Changes to a nanobody directed at a DUF3572 domain-containing protein

The target was a DUF3572 domain-containing protein from Alphaproteobacteria, possibly represented here by a single domain.

Target sequence: MNNHQAENIAIAALQYIAAHETYFDHFLASSGMEAEQIKHAITTVDFQISILDFICLDESLLLSFCQTAEIEPAEPYKAFQYLSYHN

Starting nanobody (VHH) sequence: QVQLQESGGGLVQAGGSLRLSCAVSGSIRFILIMGWYRQAPGKQREFVASILSSGRPKYRDSVKGRFTISRDNAKNTVYLQMNSLKPEDTAVYYCNADIFPSGGPPEIYDYWGQGTQVTVSS

The predicted pose of the binder on its target:
Amino acid sequence: MNNHQAENIAIAALQYIAAHETYFDHFLASSGMEAEQIKHAITTVDFQISILDFICLDESLLLSFCQTAEIEPAEPYKAFQYLSYHN
Amino acid sequence: QVQLQESGGGLVQAGGSLRLSCAVSGSIRFILIMGWYRQAPGKQREFVASILSSGRPKYRDSVKGRFTISRDNAKNTVYLQMNSLKPEDTAVYYCNADIFPSGGPPEIYDYWGQGTQVTVSS
């Protein structure tokens, strides 16, 4: 796991969540954000950590995301740990 | 290399309807927000409507109940159905989008179309 890989997984997670109204609404509410703020936040490590944390806390969401993204179920948590440890 | 192209503008009588379309082309990973702004001569550009990738819309108060925004994520296209048009709706309508392009840095950029004229006669 490196920074580029972890960032790519975080962005894929945002793309997946943003396509689902209920998950997107819950993410925005829990983070205290409006959707219009995401373009300013997306490059920040704190935002990338928050999106990965959100997806990893819901097993059904995590598994459906990983199936769609064609990645192993452990990869989003590894990305979360990497960004959290190196920041 | 990302382009927004509006269509569907024109001249219509008061009380009539128009449907605007905006197609996004180019190297796109995903489009987070799509929307419409308008500008009448001598006035500032104003928000009309927006729609999230999830399908949740937002409207300027003065168009609620008359205008409906929708999007087709597969076609990267946003639509504005404008009903019960009034002379006050006369403006150039601009498509706007927050887009994550493919192949570049991991950033979301704000893009604008060239505009399409809507004229509502009394």

The site was mostly helical. Its nonpolar residues included Ile11, Ala18, Phe24, Ile38 and Ile42, and its polar residues included Gln15, Glu21, Asp25, Glu36 and Lys39. The nanobody met it with all three binding loops, CDR1, CDR2 and CDR3. Numbering is sequential along each chain and follows no antibody scheme.

Nothing was measured: the structures were predicted, and each effect on binding was judged from a model's scoring of the interface. Every variant was made from the best design so far, called the template.

1. Changing Leu52 to Arg in CDR2 and Glu107 to Arg in CDR3 gave a variant that was superior by the score. Arg52 kept the leucine's contacts with target Phe24 and Ala35 and added a salt bridge to Asp25, while position 107 still lay against target Thr43. Binder Asp110 also gained a salt bridge to target Lys39. Better charge pairing probably helped, although neither change was tested alone. Both entered the template.

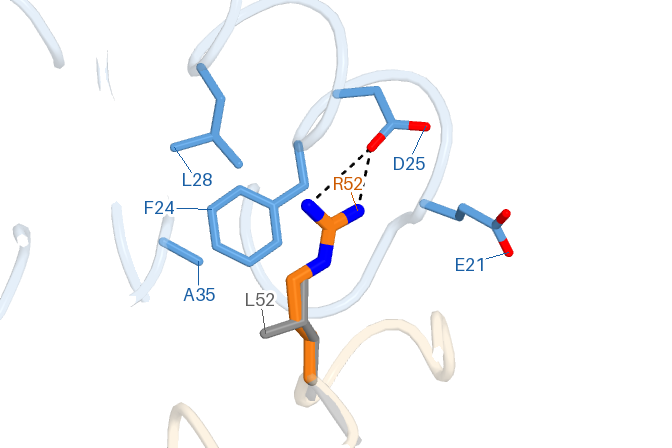
Leu52 to Arg, with the old side chain gray, the new one orange, and target Glu21, Phe24, Asp25, Leu28 and Ala35 blue. The close-ups each come from a single predicted structure, whose polar contacts are dashed; the text goes by what most predictions agree on, which may be fewer bonds.

2. Phe30 to Leu in CDR1, with Arg56 to Phe in CDR2, was strongly disfavored by the calculation. Phe30 had rested against target Gln15, and Arg56 had formed salt bridges with target Glu21 and Asp25. The variant could not be placed reliably, perhaps partly because phenylalanine cannot pair with those acids.

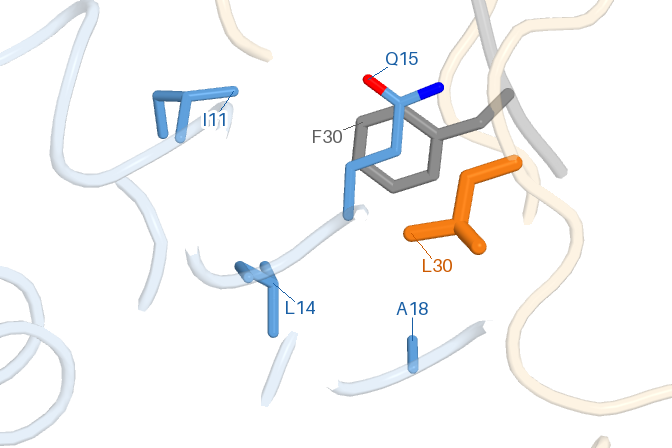
Phe30 to Leu, with target Ile11, Leu14, Gln15 and Ala18.

3. Leu32 to Pro in CDR1 and Arg107 to Gly in CDR3 were together far inferior by the score. Leu32 had touched target Phe24 and Ile38, and Arg107 target Thr43. No dependable complex emerged. Proline restricts the backbone and glycine loosens it, so either could have disturbed its loop.

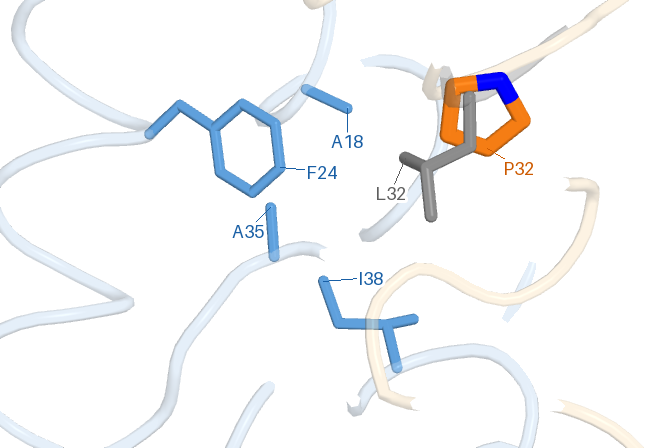
Leu32 to Pro, laid onto the template's pose, with target Ala18, Phe24, Ala35 and Ile38.

4. The calculation strongly disfavored Asp98 to Gly in CDR3. The aspartate had lain against target Lys39 and formed a salt bridge with it, and without this side chain the binding mode became uncertain. Loss of the charge pair, added loop flexibility or both may have been responsible.

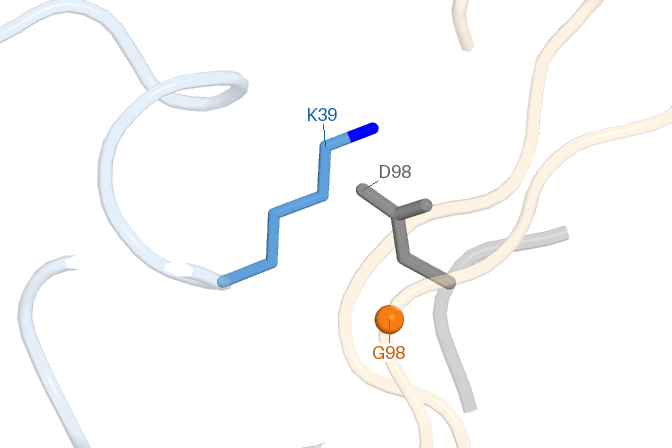
Asp98 to Gly, with target Lys39.

5. Pro106 to Val in CDR3 was about level with the template by the score. Valine kept the proline's contacts with target Glu7 and Ile11 and also reached Ile42. The proline ring thus seemed dispensable, but the added contact brought no evident gain, and the change was not retained.

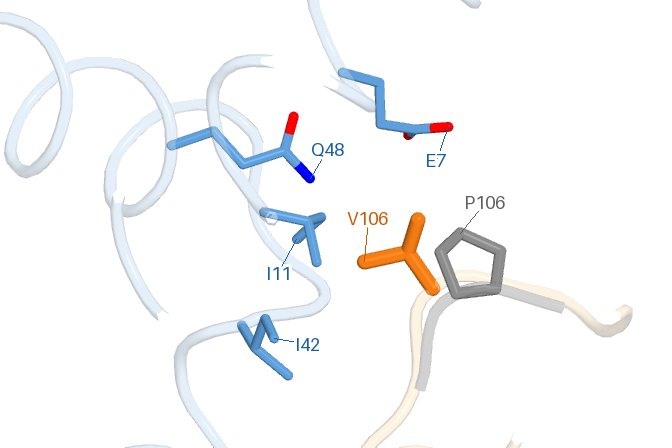
Pro106 to Val, with target Glu7, Ile11, Ile42 and Gln48.

6. A CDR3 variant combining Asp98 to Phe with Phe100 to Trp scored as far inferior. It lacked the acidic partner of target Lys39 and carried a larger ring where Phe100 had met target Ile11 and Ile42. Its placement was unreliable. Losing Asp98 might have sufficed, as variant 4 suggested.

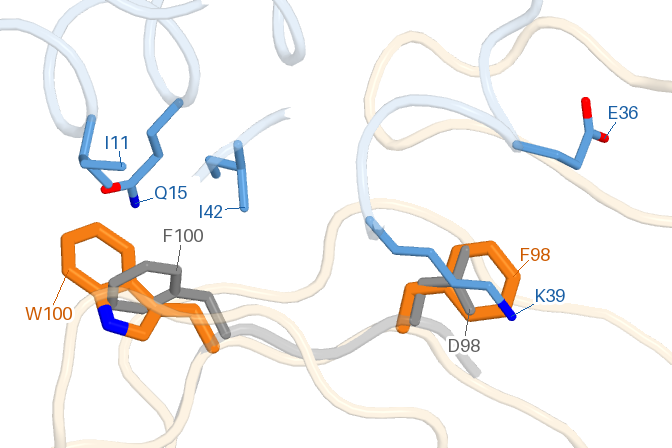
Asp98 to Phe and Phe100 to Trp, with target Ile11, Lys39 and Ile42.

7. Leu32 to Ile in CDR1, paired with Ile108 to Val in CDR3, was heavily disfavored by the calculation. Leu32 had fitted against target Phe24 and Ile38, and Ile108 against target Lys39 and Ile42. Both replacements were nonpolar, yet no convincing arrangement was found, suggesting that shape or reach mattered at one or both positions.

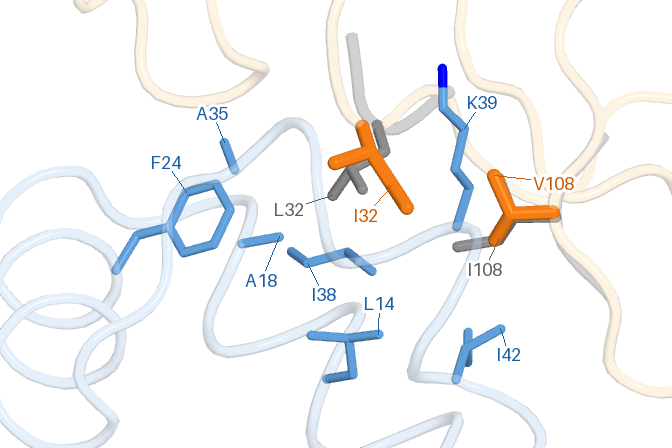
Leu32 to Ile and Ile108 to Val, with target Phe24, Ile38, Lys39 and Ile42.

8. With Lys58 to Arg in CDR2 and Phe100 to Glu in CDR3, the design was far inferior by the score. The new contacts could not be established. Arginine could in principle have preserved the salt bridge from Lys58 to target Glu36, so a charge facing target Ile11 and Ile42, in place of the Phe100 ring, was the likelier cause.

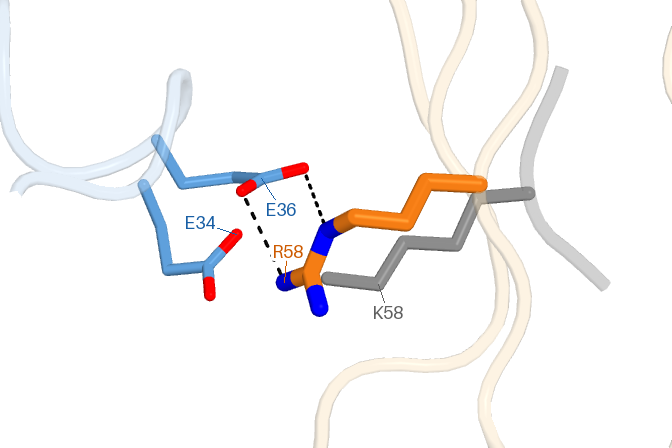
Lys58 to Arg, with target Glu34 and Glu36.

9. Arg29 to Leu in CDR1 plus Phe100 to Ile in CDR3 was strongly disfavored by the calculation, and the complex was poorly defined. Leucine could not reproduce the arginine's hydrogen bond to target Gln15, and isoleucine may have covered target Ile11 and Ile42 less well than the ring had. The two effects could not be separated.

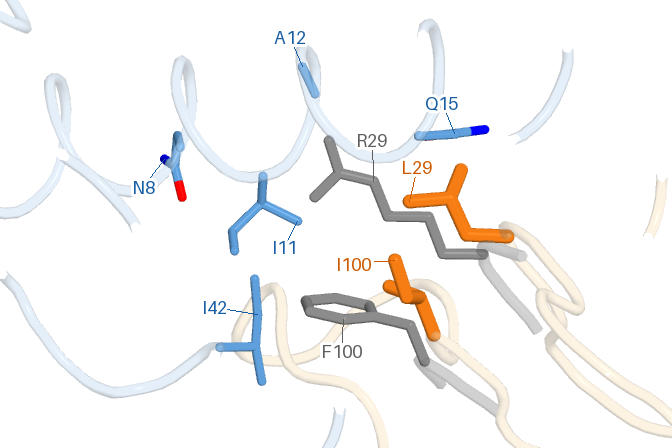
Arg29 to Leu and Phe100 to Ile, with target Ile11, Gln15 and Ile42.

10. The combination of Ser54 to Ile in CDR2 and Phe100 to Trp in CDR3 proved far inferior by the score. Ser54 had sat against target Glu21, sharing a backbone hydrogen bond with Ala18. No trustworthy pose resulted. Isoleucine may have crowded this close approach, or tryptophan may have fitted poorly at target Ile11 and Ile42.

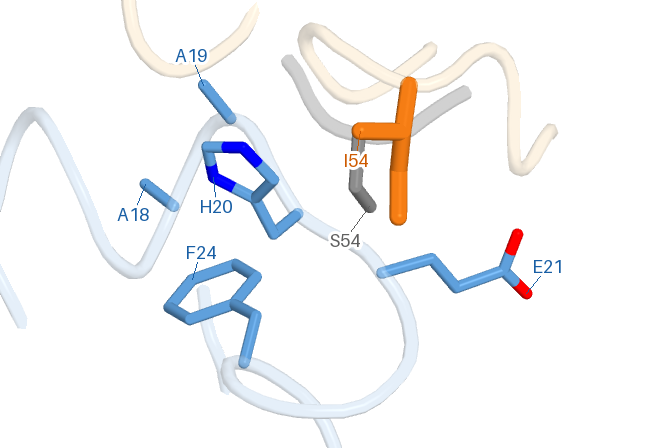
Ser54 to Ile, with target Ala18, Ala19, His20, Glu21 and Phe24.

11. Phe30 to His in CDR1 and Ser53 to Pro in CDR2 were jointly disfavored by a wide margin, with the nanobody's position left in doubt. Phe30 had contacted target Gln15, and Ser53 had hydrogen-bonded to the backbone of target Ala18. A more polar ring, a constrained CDR2 backbone or both could have been responsible.

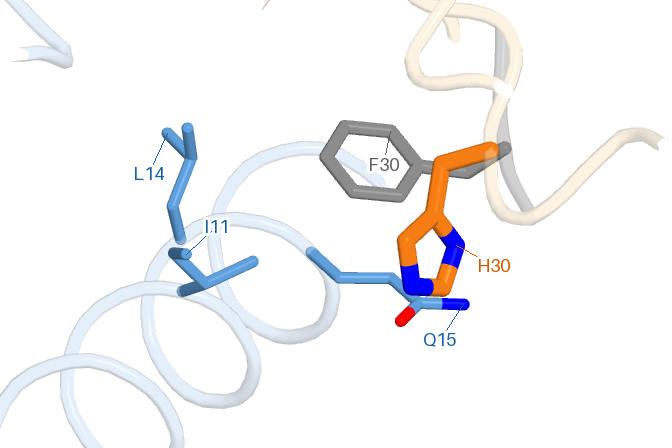
Phe30 to His, laid onto the template's pose, with target Ile11, Leu14 and Gln15.

12. Ser53 to Leu in CDR2, with Pro106 to Phe in CDR3, was favored by the calculation. Leu53 exchanged the serine's hydrogen bond for packing against target Ala18 and Ala19. Phe106 kept the contacts with target Glu7 and Ile11 and extended to Ile42 and Gln48, while binder Leu32 lost touch with target Phe24. Broader nonpolar coverage plausibly explained the gain, although each change's share was unknown. Both were carried forward.

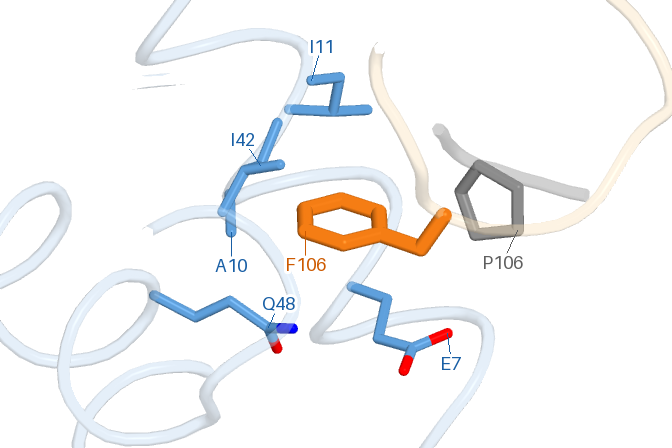
Pro106 to Phe, with target Glu7, Ala10, Ile11, Ile42 and Gln48.

13. Ser54 to Gly in CDR2 was superior by the score and joined the template. The backbone hydrogen bond to target Ala18 persisted, and target Glu21 now accepted hydrogen bonds from the backbones of binder Gly54, Gly55 and Arg56. Its salt bridge switched from binder Arg56 to Arg52, and binder Phe30 lost a contact with target Leu14. Removing the serine side chain apparently let the loop settle around Glu21.

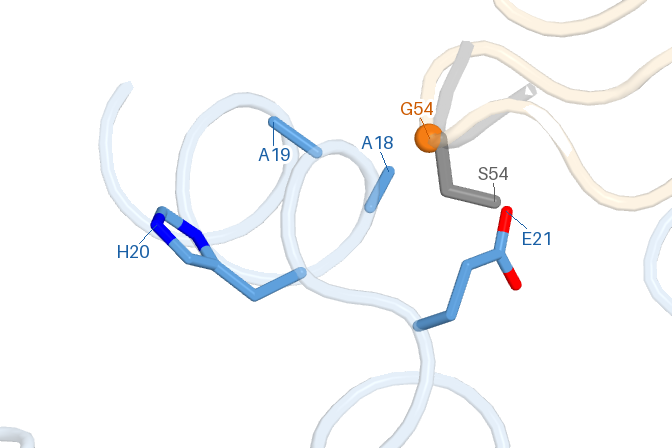
Ser54 to Gly, with target Ala18, Ala19, His20 and Glu21.

14. Changing Phe30 to Ser in CDR1 left the design far inferior by the score. The ring had covered target Ile11 and Gln15, whereas serine touched only Gln15, forming a hydrogen bond. Binder Arg29 gained contacts with both residues. Neither addition appeared to compensate for the lost aromatic surface.

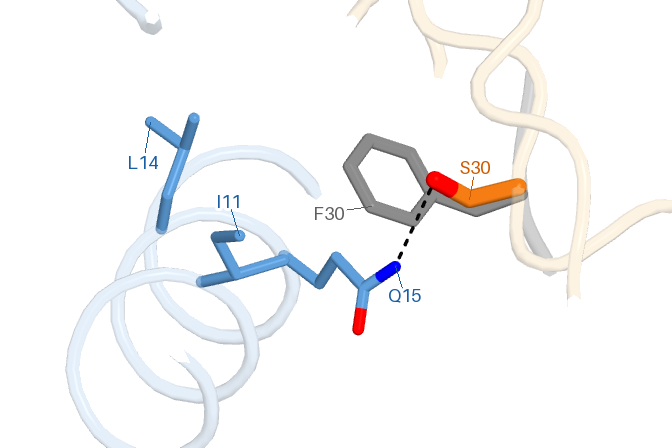
Phe30 to Ser, with target Ile11, Leu14 and Gln15.

15. Arg29 to Ser in CDR1, together with Arg52 to Pro in CDR2, was strongly disfavored by the calculation. Arg29 had only grazed the target, and Ser29 hydrogen-bonded to target Gln15. Pro52 touched target Ala35 but gave up the arginine's contact with Phe24 and its salt bridges to Glu21 and Asp25. The pose shifted, moving binder Phe30 from target Ile11 and Gln15 to Leu14 and Ala18. The proline was the likelier cause, but it was not tested alone.

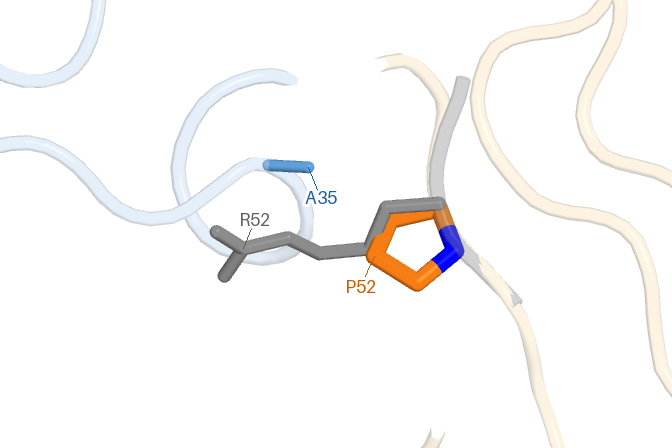
Arg52 to Pro, with the old binder laid onto the new pose and target Ala35 drawn.

16. Gly55 to Arg in CDR2 scored as far inferior. The glycine backbone had hydrogen-bonded to target Glu21, and the variant yielded no reliable complex. Although acidic target residues lay nearby, this turn probably needed glycine's small size or backbone freedom more than another positive charge.

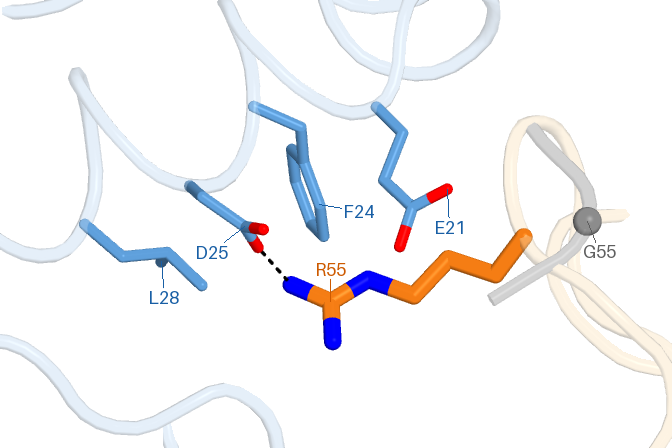
Gly55 to Arg, with target Glu21, Phe24, Asp25 and Leu28.

17. Phe30 to His in CDR1, combined with Ile108 to Gln in CDR3, was heavily disfavored by the calculation. Phe30 had lain against target Ile11 and Gln15, and Ile108 against target Lys39 and Ile42. The new geometry was uncertain, but both changes introduced polar groups that probably suited the target's isoleucines poorly.

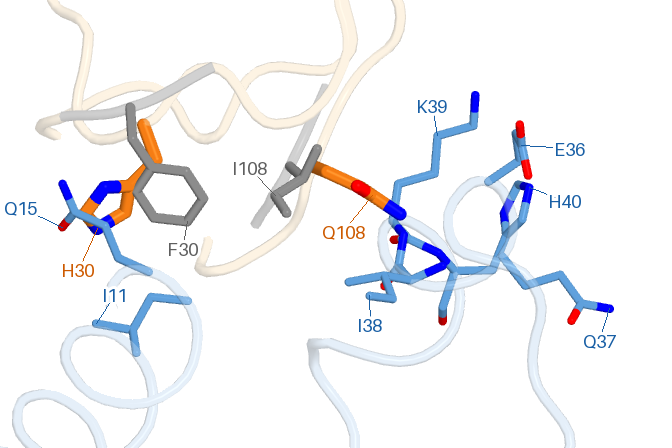
Phe30 to His and Ile108 to Gln, laid onto the template's pose, with target Ile11, Gln15, Ile38 and Lys39.

The best design was variant 13, which carried Leu52 to Arg, Ser53 to Leu, Ser54 to Gly, Pro106 to Phe and Glu107 to Arg. It was far superior to the starting nanobody by the score, and its interface was predicted with confidence.

Final sequence: QVQLQESGGGLVQAGGSLRLSCAVSGSIRFILIMGWYRQAPGKQREFVASIRLGGRPKYRDSVKGRFTISRDNAKNTVYLQMNSLKPEDTAVYYCNADIFPSGGPFRIYDYWGQGTQVTVSS

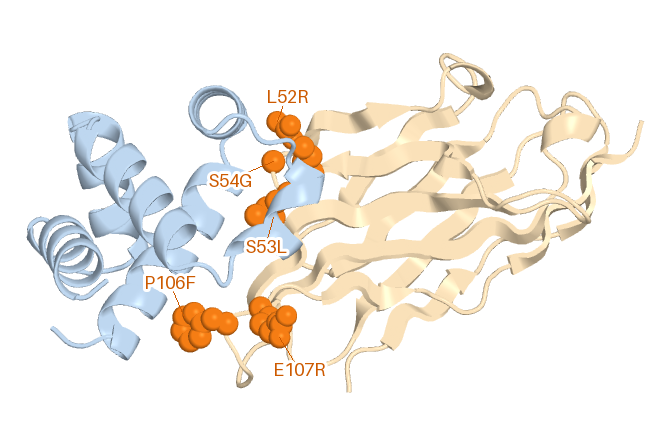
The final complex, with the target pale blue, the binder pale orange and the side chains that differ from the start as orange spheres.

Overall, the predictions favored nonpolar cover for the target's isoleucines: binder Phe30, Phe100 and Phe106 around target Ile11, Phe100 and Ile108 at target Ile42, and Leu32 at target Ile38. Binder Leu53 covered target Ala18 and Ala19, and the untested Ile33 met target Ala35 and Glu36. The favored design also matched charges, with Arg52 at target Glu21 and Asp25, Arg56 at target Asp25, Lys58 at target Glu36 and Asp98 at target Lys39. Glycine was preferred at binder positions 54 and 55, where the backbone itself engaged target Glu21.

The clearest changes to avoid, each disfavored alone, were Phe30 to Ser, Gly55 to Arg and Asp98 to Gly. Paired changes argued less directly against replacing Phe100, altering Leu32 or Ile108, and placing proline at binder positions 32, 52 or 53.